The target is the bacterial enzyme D,D-heptose 1,7-bisphosphate phosphatase: MIQKPKPAAFLDRDGILNHDHGYVHRHEDIVWVDGAKDAVRLLVETGHRIFVVTNQAGIARGLYDEAQLRALHAWMGAEIAAAGGRIDAFYHCPHHPDAGESPYTRECQCRKPAPGMLRAAIAAYPIDTARSFLVGDRETDIQAARAAGVRGHLFAGGDLHAFVARILARNASGAACQSPARG

The starting binder is a nanobody, numbered sequentially along its chain: EVQLLESGGGEVQPGGSLRLSCAASGSISSIDPMSWYRQAPGKQREWVSTITEGGIAAYAESVKGRFTISRDNAKNTLYLQMSSLRAEDTAVYYCARQRTTGSVISWADPYWGQGTLVTVKP

This is the structural model for those sequences.
Amino acid sequence: MIQKPKPAAFLDRDGILNHDHGYVHRHEDIVWVDGAKDAVRLLVETGHRIFVVTNQAGIARGLYDEAQLRALHAWMGAEIAAAGGRIDAFYHCPHHPDAGESPYTRECQCRKPAPGMLRAAIAAYPIDTARSFLVGDRETDIQAARAAGVRGHLFAGGDLHAFVARILARNASGAACQSPARG
Amino acid sequence: EVQLLESGGGEVQPGGSLRLSCAASGSISSIDPMSWYRQAPGKQREWVSTITEGGIAAYAESVKGRFTISRDNAKNTLYLQMSSLRAEDTAVYYCARQRTTGSVISWADPYWGQGTLVTVKP
């Protein structure tokens, strides 16, 4: 059965879901941005697919590895579930062009501002890109969104739930029937 | 192909305890997060708890301090120790296993068990 495409929200991790303290890779180091879990819940309730797209150059720099990042993202997903939300998938880029003699030192198409992580999600899931958007805190996030054909929104701090609610209000069709919230 | 089989449900008095088990078979990955969900009559399925491959656990607020999730990777078995049970804990409890491909964890389409019924008498 072919599922109809849904709008997607692409979220950066550091600076969007959690505060960026540099190479955050352990669950005990996570400080959630105000309203972050509520924002994800709102996106679920309004019928979006939700993806995290994050540059994780700490892997290329040898500060943590893929298994440690996987454990962190599993924990973050569980915390979001506890708040009534869901992340459909976490995408990361472990590469950096200037990380020395690391197997992750290279140019790539997944490191933002390149759009590879967004394109991977769009290829893997039925996504209505015209109704989709990205929330990021850096220009490189906005550039990645533009390159993937997705509208970008720059978050400058404050309550993420309020920020996402404003995006959704601007994007809403006045003629559309309300969809029931997914529990 | 992955199969999950829950067991350990039953009737219990308020304040009582039960231990649920979920045995996994088939092509499973030890790195997958594993979870318990529950569905009370007339309600939507709700998340209860998740444990990572390394044993880091998270709990829904309604069960925190009363339920303990654990896993035995050698036996491919997930457990939920439930104590101080209340009438509102009555539900069918489902084991779920998140799919991991490389470092991508998908929460959208887990493997599900068939469920085991827990009844806490009023």

The site on the target comprises a helix running through Ala67, Arg70, Ala71 and Trp75, a strand around Phe90, and the nearby His27 and Glu28. All structures here are models, and the effects on binding estimated from them have not been tested by experiment. Each variant is made from the working design, the best one so far, and compared with it.

The first variant pairs Ile56→Asn in the binder's CDR2 loop with Ala108→Arg in CDR3. The starting nanobody cannot be placed reliably on the target, so neither original residue has assignable contacts. The variant is a poorer predicted binder and is dropped. Its placement is also uncertain, leaving no structural explanation.

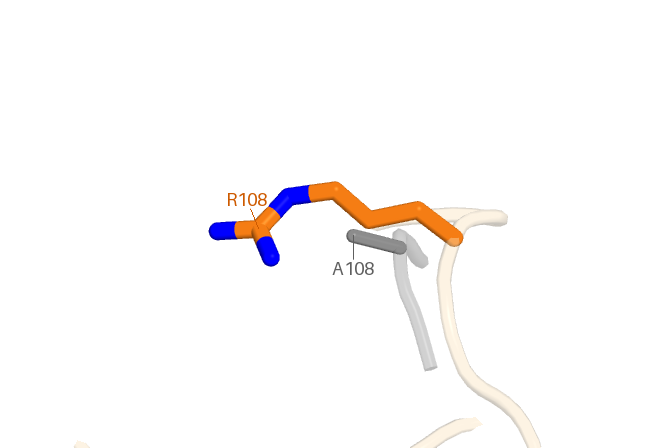
Ala108→Arg in superposed binders, with the old side chain gray and the new one orange; target residues, blue in close-ups, are too distant to appear here. Only one of the repeated predictions is pictured each time, with dashes for its possible hydrogen bonds; some don't hold up in repeat predictions, and the text doesn't count them.

Ser103→Tyr and Trp107→Ile both alter CDR3, again at positions without defined partners. Predicted binding is stronger, and both changes are kept. The nanobody now has a definite position, with main-chain hydrogen bonds from Tyr103 to target His92 and from Ile107 to target Asp88. Tyr103 also lies against target Glu66, His92, Pro94 and His95, hydrogen bonding to the last, while Ile107 meets target Phe90. CDR3 appears to anchor itself by pairing with the target's strand, though the credit cannot be divided between the changes.

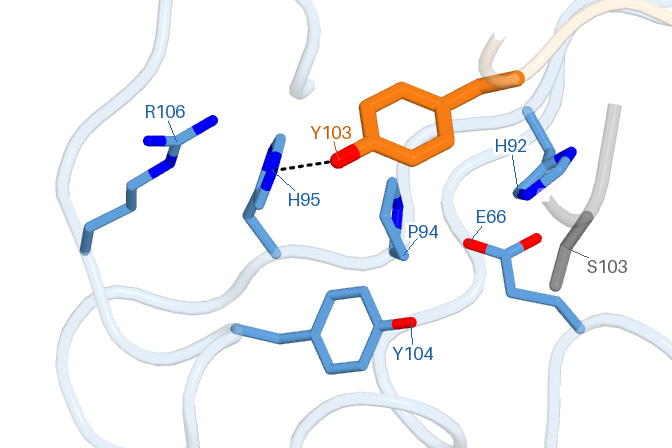
Ser103→Tyr in superposed binders, near target Glu66, His92, Pro94 and His95.

Ile56→Leu rearranges a CDR2 side chain that rests on target His27 and Trp75. The change is predicted to be harmless but offers no gain, so isoleucine stays. Leucine touches the same two rings, which suggests that either branching pattern serves.

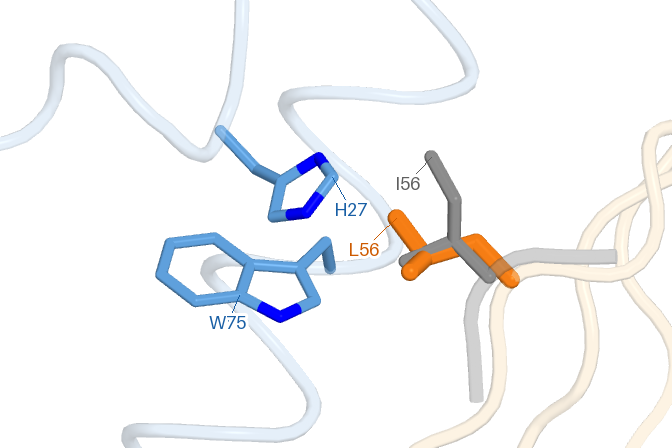
Ile56→Leu beside target His27 and Trp75.

Thr100→Asp puts a negative charge in CDR3, where threonine leans on target Arg70. The variant comes out far behind in the prediction and is discarded. Although aspartate and arginine are natural partners, the nanobody no longer has a reliable position, and no contacts are available to explain why.

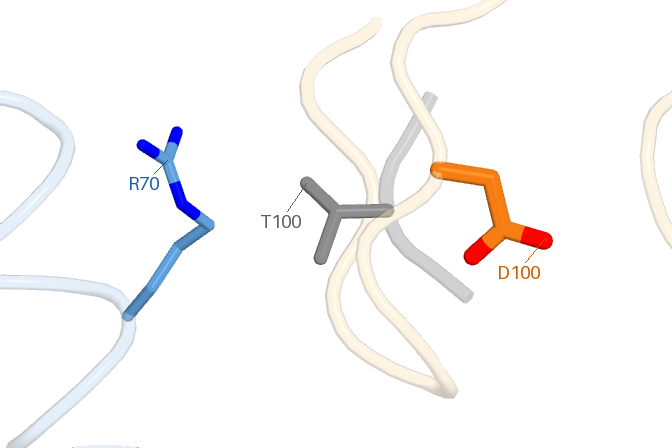
Thr100→Asp beside target Arg70.

Ala58→Ile enlarges a CDR2 residue that touches target Ala78. This is expected to enhance affinity greatly, and it enters the working design. Ile58 takes over target His27 and Trp75, while Ile56 now lies on target Ala67, Gln68 and Ala71. Target Arg70 gains a contact with binder Thr52 and a salt bridge with binder Glu53. The benefit probably comes from a reseating of the whole loop along the helix.

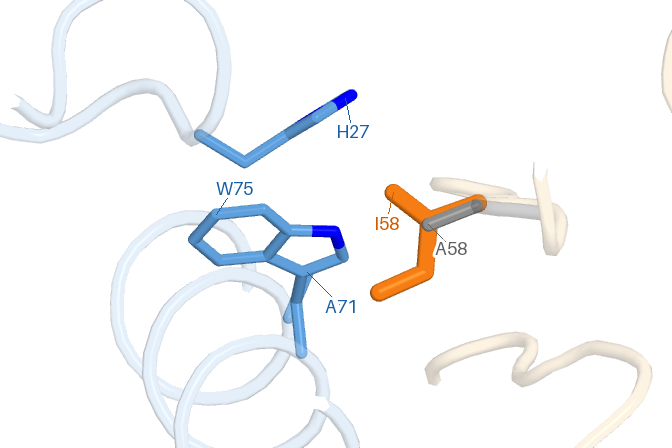
Ala58→Ile in superposed binders, with target His27, Ala71 and Trp75.

In CDR1, Pro33→Tyr replaces a compact ring that sits against target Arg70. Predicted binding is much weaker, and proline is retained. Tyrosine keeps the contact and adds a hydrogen bond to the arginine, but binder Ile31, Trp47 and Ile56 part from target Arg70, Trp75 and Gln68, respectively. The larger side chain seems to cost its neighbors more than it contributes.

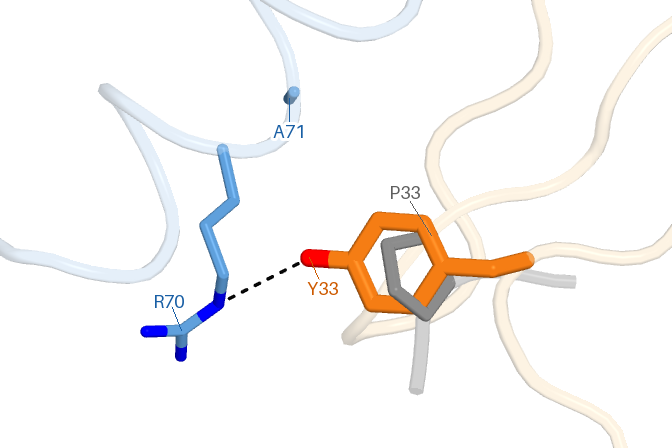
Pro33→Tyr with target Arg70 and Ala71.

Ile58→Thr makes the residue on target His27 and Trp75 smaller and more polar. The two designs come out about level in the prediction, and Ile58 remains. Threonine reaches both rings, while binder Glu53 replaces Thr52 against target Ala67. Like isoleucine, threonine branches at the β-carbon, so it may supply enough of the shape that alanine lacks.

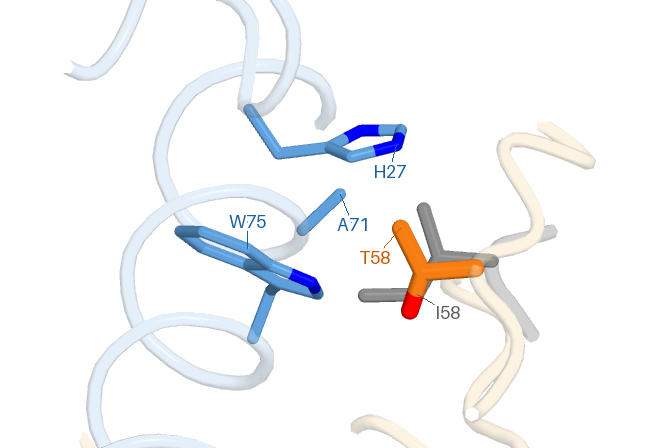
Ile58→Thr with target His27, Ala71 and Trp75.

The next variant combines Ile56→Phe with Ile105→Leu. Ile56 covers target Ala67, Gln68 and Ala71, while Ile105, in CDR3, touches target Phe90 and shares a main-chain hydrogen bond with it. The result is a better predicted binder and becomes the working design. Phe56 keeps the same partners, and Leu105 preserves the hydrogen bond but now rests on target His73 and Ala74. Binder Tyr37 and Ile58 gain contacts with target Ala78 and Ala71, respectively, and binder Lys64 forms a salt bridge with target Glu28. Fuller coverage of the helix is a likely reason, though either change could be responsible.

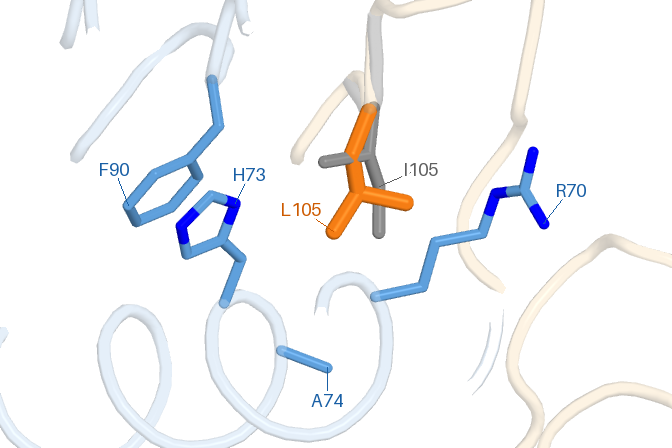
Ile105→Leu among target Arg70, His73, Ala74 and Phe90.

Arg99→Pro alters a CDR3 residue with no persistent partner on the target. It is predicted to be very harmful and is not adopted. Proline has no partner either, yet binder Tyr37 leaves target Ala78, and Ile58 leaves target His27 and Ala71. Because proline restricts the backbone and lacks an amide hydrogen, it may distort the loop and unsettle distant contacts.

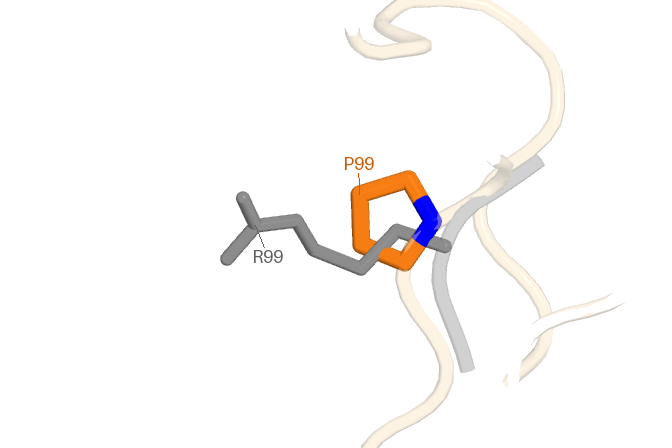
Arg99→Pro, with no target residue near enough to draw.

Ile31→Tyr and Thr52→Trp bring aromatic rings into CDR1 and CDR2. Both original residues touch target Arg70, and Thr52 also fits against target Ala67 and Ala71, hydrogen bonding to the Ala67 backbone. The pair is expected to reduce affinity sharply, so neither is kept. The nanobody shifts, with Tyr31 on target Ala67 and Trp52 across target Ala71, Ala74 and Trp75, bonded to the Ala71 backbone. Framework residues Tyr37 and Trp47 lose target Ala78 and Trp75, respectively. The added bulk plausibly exceeds the available room.

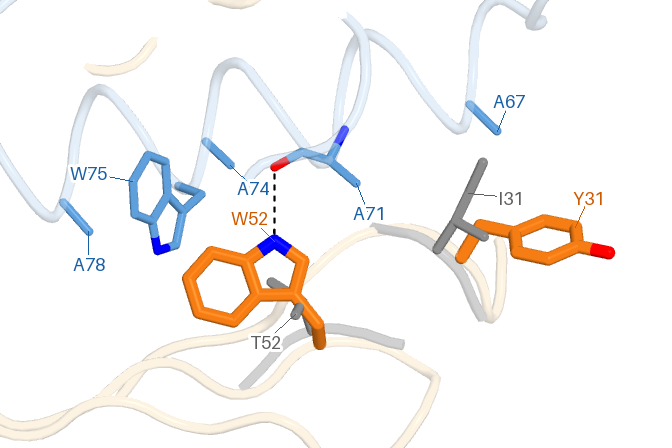
Thr52→Trp and Ile31→Tyr in superposed binders, with target Ala67, Ala71, Ala74 and Trp75.

Thr100→Asp is now made in the current working design, where threonine still contacts target Arg70. This time predicted binding is essentially unchanged, and threonine stays. Aspartate forms a salt bridge with the arginine, which also hydrogen bonds to the backbone of binder Gly102, and binder Gln44 bonds to the backbone of target Ala82. These gains may only repay the cost of stripping water from the charges. The contrast with the earlier result suggests that a better seated nanobody tolerates the change more easily.

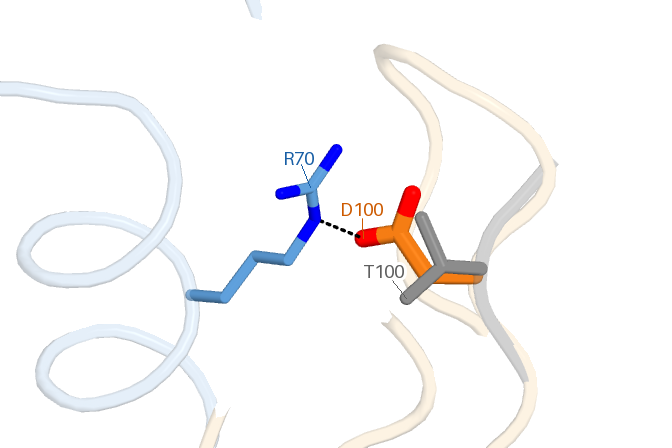
Thr100→Asp next to target Arg70.

Glu53→Tyr exchanges the CDR2 residue that touches target Ala67 and pairs its charge with target Arg70. The variant is a much poorer predicted binder and is set aside. Tyrosine finds no lasting contact, and binder Phe56 also loses target Ala67. Removal of the salt bridge is the most likely cause.

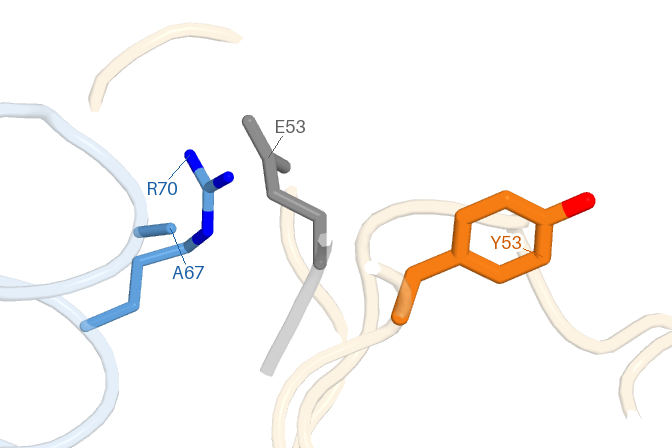
Glu53→Tyr with target Ala67 and Arg70.

Phe56→Ala removes the ring lying over target Ala67, Gln68 and Ala71, while Asp109→Glu lengthens a CDR3 residue without a regular partner. The variant comes out behind in the prediction and is not carried forward. Ala56 only grazes target Ala71, Glu109 remains unengaged, and binder Tyr37 and Lys64 lose target Ala78 and Glu28, respectively. Reduced coverage of the helix is a plausible explanation, although a contribution from Glu109 cannot be excluded.

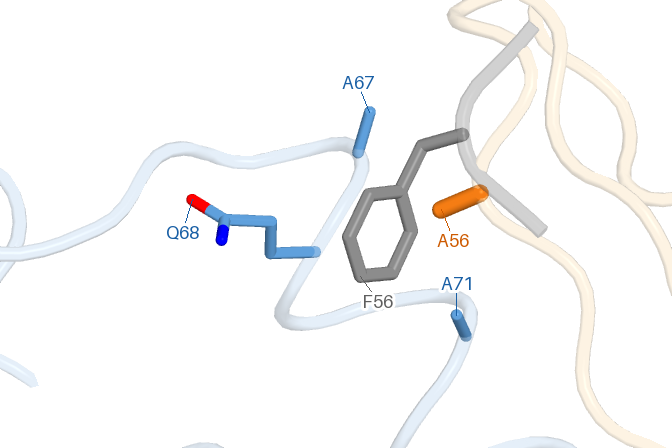
Phe56→Ala with target Ala67, Gln68 and Ala71.

Asp109→Glu is next combined with Gly102→Asp, at a CDR3 glycine that just brushes target Arg70. Together they are predicted to be very harmful, and the working design stands. Neither new acid engages the target, while binder Tyr37 and Phe56 slip from target Ala78 and Ala67, respectively. The loop may need glycine's backbone freedom beside Tyr103, but neither change is tested alone.

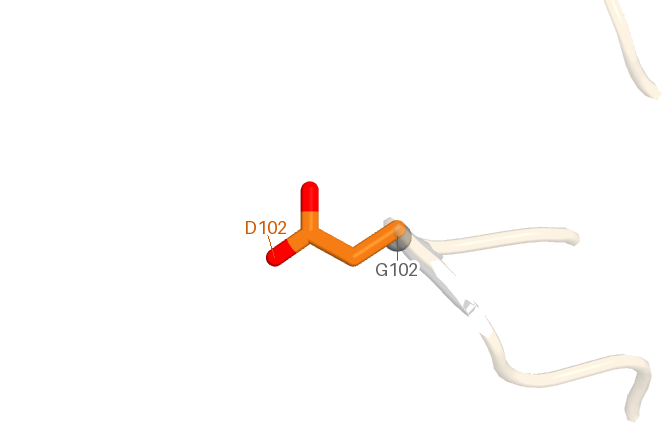
Gly102→Asp, with no target residue within drawing range.

Pro33→Gln substitutes a flexible polar chain for the CDR1 ring on target Arg70. A large reduction in affinity is expected, so proline again stays. Glutamine merely skims target Arg70, Ala71 and Ala74, and binder Tyr37 and Ile58 lose target Ala78 and His27, respectively. Taken with the tyrosine variant, this suggests that proline's compactness or rigidity helps seat the interface.

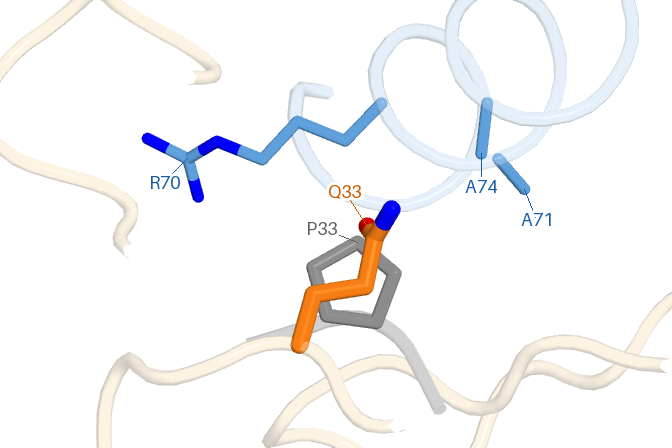
Pro33→Gln with target Arg70, Ala71 and Ala74.

Thr100→Tyr enlarges the CDR3 residue on target Arg70, and Leu105→Ala shortens the one on target His73 and Ala74. Predicted binding is far weaker, and both are rejected. Tyr100 still meets the arginine, but Ala105 scarcely reaches target Phe90 and Tyr91, having lost both the helix contacts and the main-chain hydrogen bond to Phe90. These losses point toward position 105, although the pairing prevents a firm assignment.

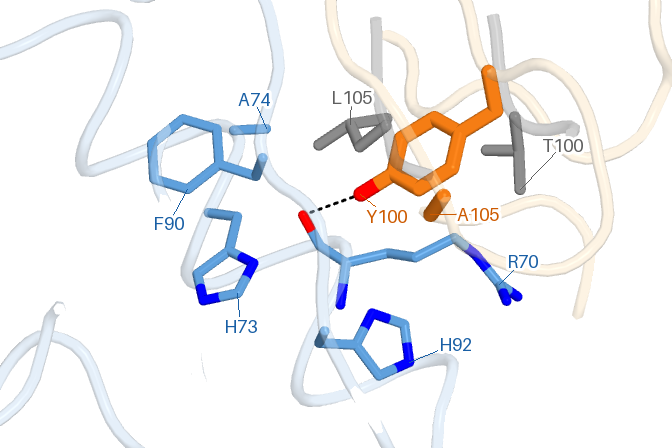
Leu105→Ala and Thr100→Tyr with target Arg70, His73, Ala74 and Phe90.

The best design overall carries Ile56→Phe, Ala58→Ile, Ser103→Tyr, Ile105→Leu and Trp107→Ile. It is a far better predicted binder than the starting nanobody, and its interface is modeled with confidence.

Its sequence is: EVQLLESGGGEVQPGGSLRLSCAASGSISSIDPMSWYRQAPGKQREWVSTITEGGFAIYAESVKGRFTISRDNAKNTLYLQMSSLRAEDTAVYYCARQRTTGYVLSIADPYWGQGTLVTVKP

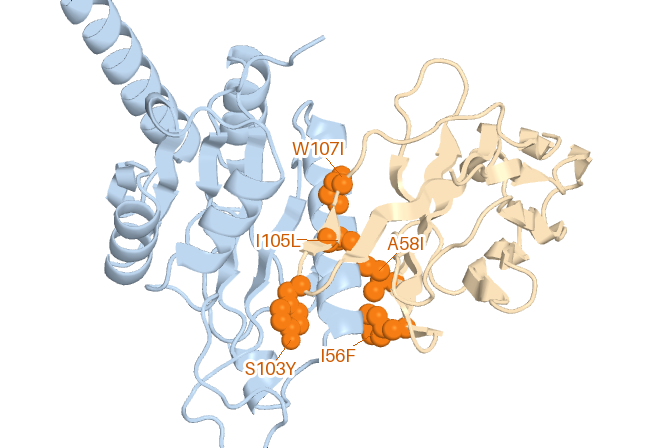
The final complex, with the target pale blue, the binder pale orange and the side chains that differ from the start as orange spheres.

The predictions favor a binder that holds the target's strand and helix together. Along the strand, binder Tyr103, Leu105 and Ile107 combine main-chain hydrogen bonds with substantial aromatic or aliphatic side chains. On the helix side, the preference is for a large hydrophobic residue such as phenylalanine at binder position 56, and for isoleucine or threonine at 58, near target His27. Target Arg70 is best served by glutamate at 53 and compact neighbors, Pro33 and probably Thr52, while a further acid at 100 is neutral at best. Framework residues Tyr37, Trp47 and Lys64 complete the surface. The predictions disfavor added bulk around positions 31, 33 and 52, proline at 99 and, on the evidence of paired changes, alanine at 56 or 105 and aspartate at 102.